Client: What is the target?

Consultant: It is a polymerase beta nucleotidyltransferase domain-containing protein from Myxococcota, possibly just one domain of it.

Client: I have a 66-residue minibinder for it, and these are the sequences.

Target: MAHPDLLQRLRQTLAGRADVRVAVLFGSEARGTARPDSDVDVAVDAPGVDLLDLRAQLSCALDREVDVVALEEASIPLHEALIHDGVVVHEGYPGAGALWRSRTLAMLETDRPWYARMRDAWLTRVKEKGFARG

Starting binder: MKKLKKLERLLSKHPKLAIEILGALKDFMEENRERFGGPPGSPIYEKWREQAIDIAKETARELLKQ

Backbone model:
């Protein structure tokens, strides 16, 4: 369970940022297993926003190392972690979090089995051929 | 490609491993394109390429923990 003070600070820092459509806390802080020196992991849907600037803003506000990941670049396993453990900390418009969750669940229903087959094929290849080039 | 550059950065201090993983990724993609990727330029091909990079990156992270 994420620390209430951390959630409050994230929400306050992001308040009013309509250019950030959704922000989701994930990782050890979202699971409640963070150590004091753990990074704070945030995934965002923020097209047009400079994520290095956003990372800097959040890191400064929290006095913590913050990693920011674009939702559009997230891997299938990251999307699953976001659904399972993620805490929505910002909505740029009413219902943005619910829409994000609904769309992600729908995508995972179609893409998870395909990703699993592809991952198995890759791991099989690595076991049989190692990392040999060509 | 933004994802490929991130993988290269992850491996930047390990040039021998970088050659091995990037080579294996290239060969994997060529060998399995019709199975998973479809024709170049298709929406399925773009998804395939991005996810293949993610899978190789997972392997790189596992090896770097050792």

Where is the site?

Consultant: It covers target residues E73 to I76, a helical stretch from D111 to K129, and the loop carrying F131. Any residue I number 66 or lower belongs to the binder. The structures and every effect on binding come from computer modelling, with nothing measured.

Client: The first step is T to H at position 59. Does the variant bind more tightly or more loosely than the starting design?

Consultant: More tightly, the model predicts. T59, in the binder's third helix, hydrogen-bonds to target W122 and rests against W122 and F131. Histidine keeps the bond and the F131 contact while reaching L123 and V126. Its ring probably covers more nonpolar surface, outweighing losses elsewhere that include the salt bridge from binder E58 to target R119. H59 enters the working design, the best version so far and the reference for each new step.

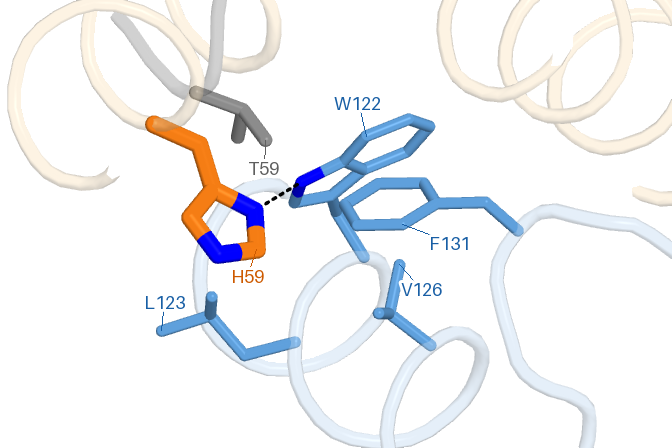
T to H at position 59 is shown with the old side chain gray, the new one orange, and target W122, L123, V126 and F131 blue. Each close-up shows one of several predicted models, with close polar atoms joined by dashes; only those that persist from model to model count as bonds in the text.

Client: Is Q to I at position 51 predicted to give the better binder?

Consultant: No, it is predicted worse, so Q51 stays. This third-helix glutamine lies against target Y115 and M118. Isoleucine keeps both and adds W114, so the contacts don't explain the drop. Its branch near the backbone may fit awkwardly.

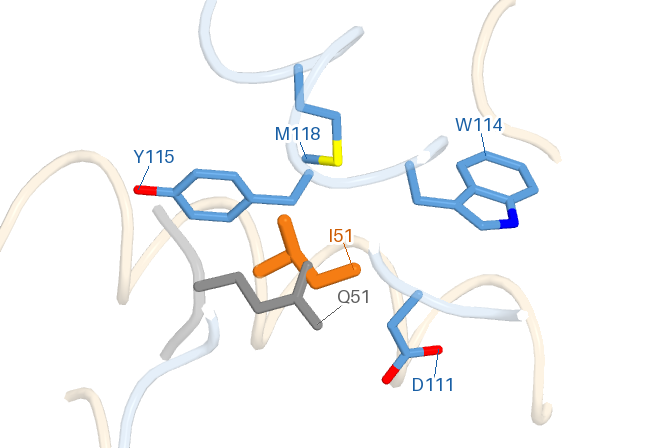
Q to I at position 51 is shown with target D111, W114, Y115 and M118.

Client: Does E to Q at position 20 make the binder stickier?

Consultant: No, it is modelled as about equally sticky, and E20 stays. Both side chains lean from the second helix onto target F131. They have nearly the same shape, which suggests the charge matters little here.

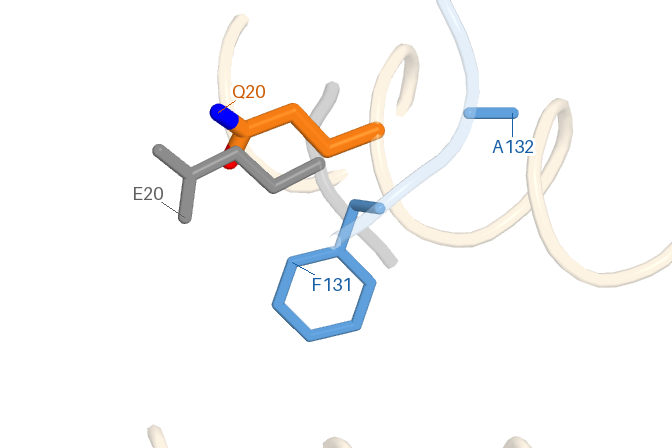
E to Q at position 20 appears beside target F131 and A132.

Client: A quick check on E to V at position 20 with A to L at position 24: gain, loss or wash?

Consultant: A large predicted loss, and neither is kept. Binder E20 touches target F131, and A24 sits against W122 and F131. The variant has no reliable placement on the target. Leucine may crowd a space that suits alanine, but the pairing prevents blaming either mutation alone.

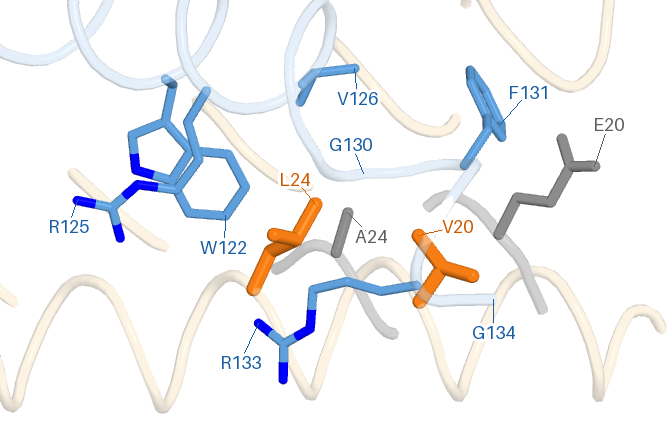
E to V at position 20 and A to L at position 24 are shown near target W122, R125, V126 and F131.

Client: Could F to M at position 36 give a tighter hold?

Consultant: No, the computed hold stays similar, so F36 remains. This second-helix ring meets target W114 and M118, whereas methionine makes no lasting contact. Binder F28 picks up M118 and W48 picks up W114, which may compensate.

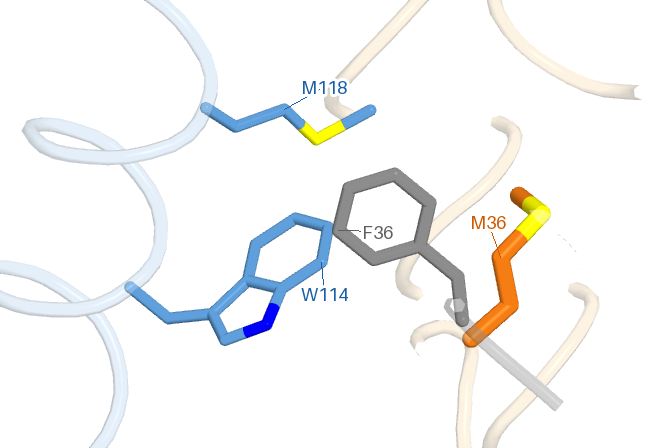
F to M at position 36 is drawn with target W114 and M118.

Client: If the binder carried K to R at position 47, would binding get stronger?

Consultant: No, it is expected to stay about the same. Either residue forms a salt bridge from the third helix to target D111, so either positive group seems to serve. The working design keeps K47.

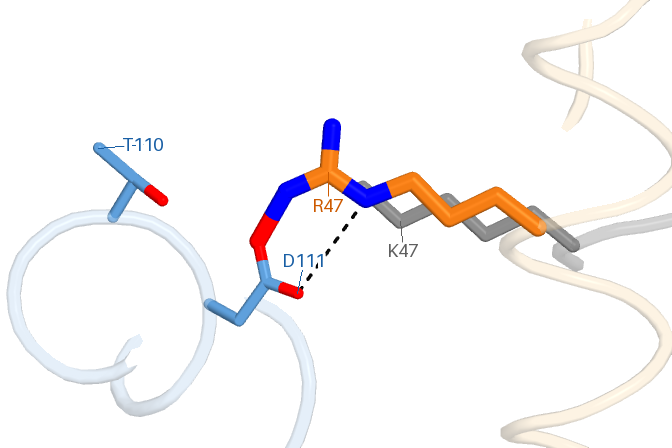
K to R at position 47 appears with target T110 and D111.

Client: With D to L at position 54, is binding tighter or looser?

Consultant: Far looser, by prediction, so D54 stays. This third-helix aspartate sits against S75 in a target loop, while leucine only grazes E73 and S75. A short polar side chain plausibly suits the serine better than a greasy one.

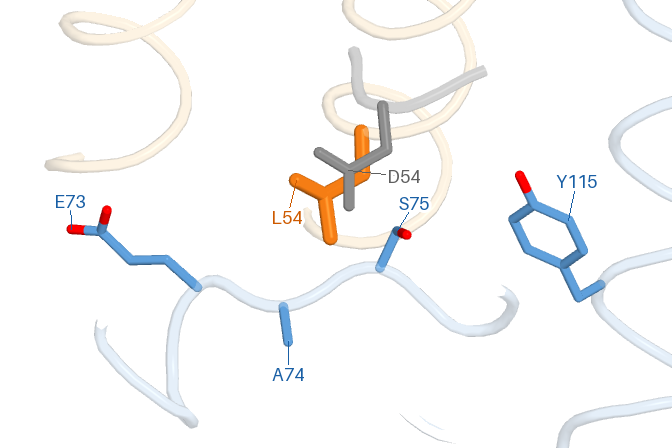
D to L at position 54 is shown with target E73, A74, S75 and Y115.

Client: Does F to L at position 28 make a better binder?

Consultant: No, a worse one in the prediction, and F28 is retained. From the second helix, its ring spans target A121, W122 and R125. Leucine loses R125, and despite some new contacts elsewhere, binder L25, Q51 and H59 each lose one. The broad ring may help seat both helices.

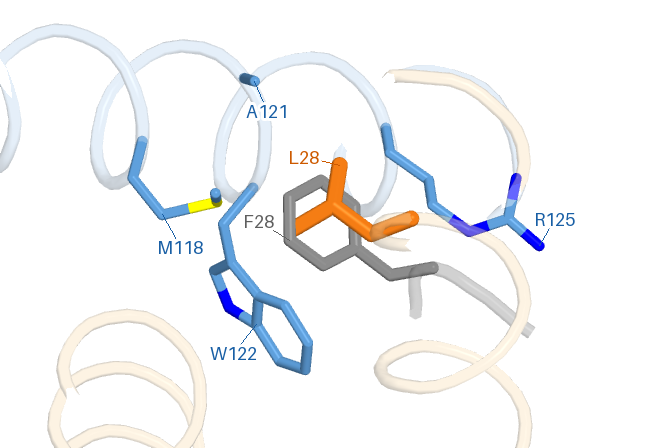
F to L at position 28 is drawn among target M118, A121, W122 and R125.

Client: Is the binder stickier with Q to V at position 51 and D to H at position 54?

Consultant: No, it is predicted to be much less sticky, and both are dropped. Binder Q51 lies on target Y115 and M118, and D54 on S75, but the model cannot place this variant with confidence. Both positions have already suffered from single mutations, so either could be responsible.

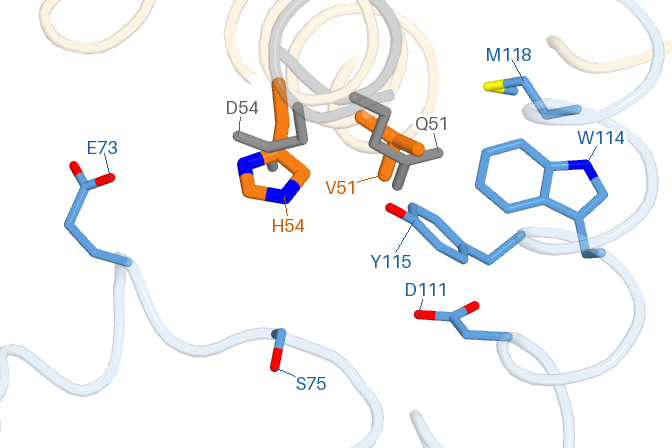
Q to V at position 51 and D to H at position 54 appear near target S75, W114, Y115 and M118.

Client: Is Q to M at position 51 a gain, a loss or a wash?

Consultant: A predicted gain, and M51 joins the working design. Methionine keeps glutamine's contacts with target Y115 and M118 and adds D111 and W114, while binder W48 also meets W114. Isoleucine reached W114 too and fared worse, so the advantage probably lies in a long, flexible, unbranched nonpolar chain.

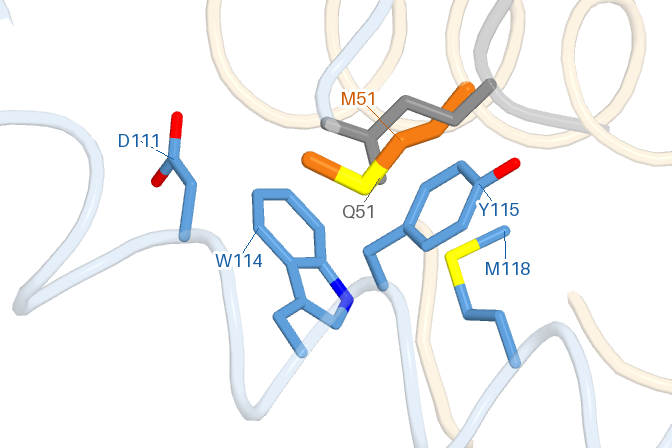
Q to M at position 51 is shown with target D111, W114, Y115 and M118.

Client: Could R to E at position 35, together with W to K at position 48, tighten the hold?

Consultant: Yes, the modelled hold is tighter, and both are carried forward. In the second helix, R35 only brushes target A121. Glutamate forms a salt bridge with R117, rests on W114 and M118, and adds a backbone hydrogen bond to W114. In the third helix, K48 keeps tryptophan's W114 contact but gives up M118, which binder F28 and N32 now touch. Reversing the charge near R117 is an appealing explanation, but neither mutation is assessed alone.

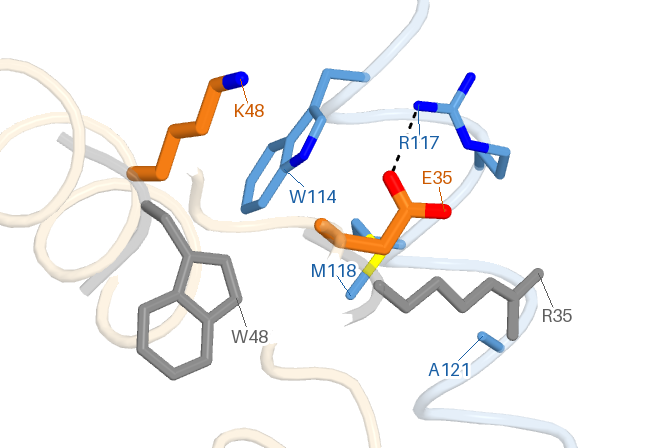
R to E at position 35 and W to K at position 48 are drawn with target W114, R117, M118 and A121.

Client: Would D to W at position 54 strengthen binding?

Consultant: No, it is predicted to weaken sharply, so D54 stays. Tryptophan keeps aspartate's contact with target S75 and adds Y115, but binder K3 loses its packing and hydrogen bond with E73. The bulk may push the first helix away. As with leucine, a larger, less polar residue seems unsuited here.

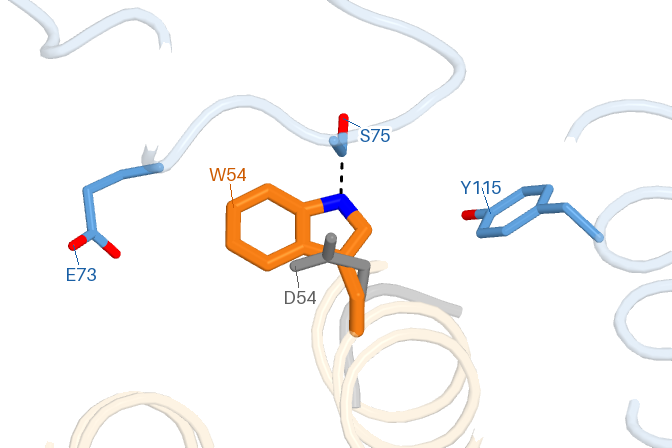
D to W at position 54 appears with target E73, S75 and Y115.

Client: Do F to H at position 28 and M to K at position 51 make binding tighter or looser?

Consultant: Much looser, according to the model, and neither is adopted. In the working design, F28 covers target M118, A121, W122 and R125, and M51 now lies against I76, D111 and W114. The variant finds no dependable binding position. Putting polar groups at two largely nonpolar contacts probably hurts, though their shares cannot be separated.

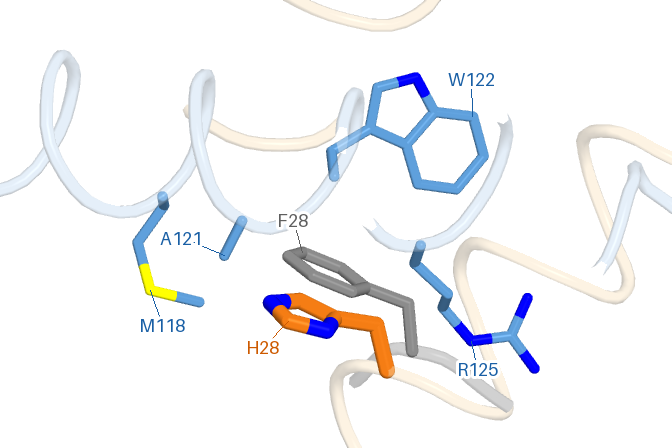
F to H at position 28 is shown near target M118, A121, W122 and R125, with the variant superimposed on the earlier design's pose.

Client: Is the variant with N to I at position 32 the better binder?

Consultant: No, it is predicted worse, and N32 remains. This second-helix asparagine rests on target M118, which isoleucine scarcely reaches. Although other contacts appear, binder E35 loses its hydrogen bond to W114 and its salt bridge with R117. The branched side chain may shift this part of the helix.

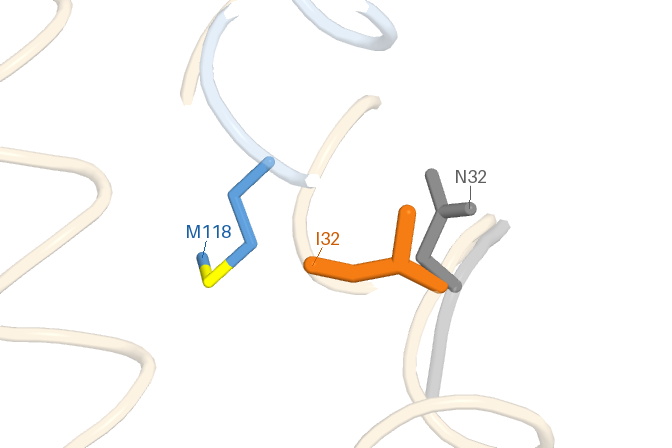
N to I at position 32 is drawn beside target M118.

Client: Does F to S at position 36 make it stickier?

Consultant: No, the prediction is far less sticky, so F36 stays. Serine does not keep the ring's contacts with target W114 and M118. Binder F28 and N32 also lose M118, although K48 and M51 gain it. Methionine was tolerated in an earlier working design without steady target contact, so nonpolar bulk here may matter partly by supporting neighbouring residues.

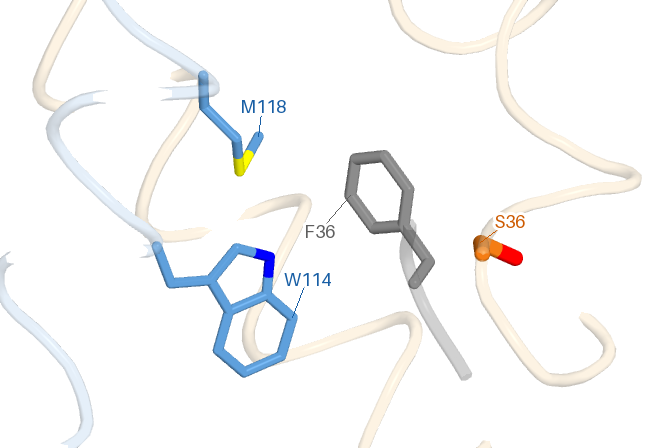
F to S at position 36 appears with target W114 and M118.

Client: What about K to Y at position 6 with L to N at position 63: gain, loss or wash?

Consultant: A computed loss, and both are discarded. In the first helix, K6 forms a salt bridge with target E73, while tyrosine finds no stable partner. In the third, L63 presses on F131, which asparagine hardly meets. Either missing interaction could account for the result.

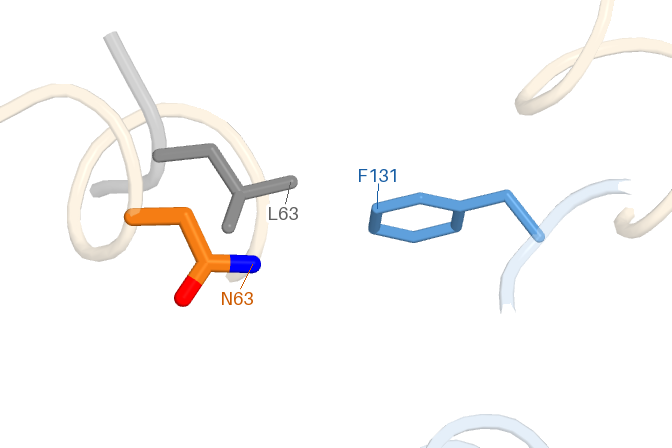
L to N at position 63 is shown beside target F131.

Client: Could K to R at position 3 and N to H at position 32 give a tighter hold?

Consultant: No, the predicted hold is similar, so the working design is unchanged. Arginine keeps lysine's packing and hydrogen bond to the backbone of target E73, and adds a bond to the backbone of A74. Histidine rests on M118 as asparagine does. Binder H59 loses F131, perhaps offsetting the extra bond.

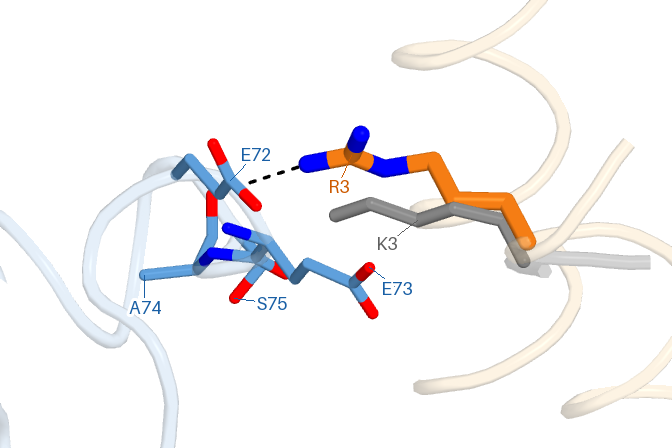
K to R at position 3 is drawn with target E72, E73, A74 and S75.

Client: Which design is best overall?

Consultant: It is the one with T to H at position 59, Q to M at position 51, R to E at position 35 and W to K at position 48. It is predicted to bind far better than the starting design, with a confidently modelled interface.

Final binder: MKKLKKLERLLSKHPKLAIEILGALKDFMEENREEFGGPPGSPIYEKKREMAIDIAKEHARELLKQ

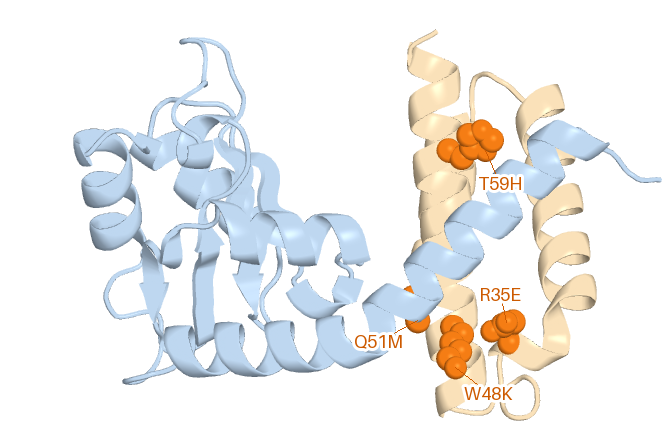
The whole final complex shows the target in pale blue, the binder in pale orange, and side chains that differ from the start as orange spheres.

Client: What does this target want from a binder?

Consultant: The predictions favor broad coverage of its nonpolar face, from W114 and M118 through W122 to F131. On the binder, that means an aromatic ring at 28, a large nonpolar residue at 36, flexible methionine at 51, and histidine at 59 to combine a hydrogen bond with wider packing. I21, A24, L25, I55, A56 and L63 complete that surface, though none is varied alone.

Around it, the favored design matches charges: K2 and K6 face target E73, lysine or arginine at 47 faces D111, E31 faces R125, and E35 faces R117. Support for E35 comes only alongside K48.

The predictions favor keeping the short, polar D54 beside target S75. They argue against leucine or tryptophan there, isoleucine at 32 or 51, and shrinking F28 to leucine or F36 to serine, even when such mutations bring new contacts.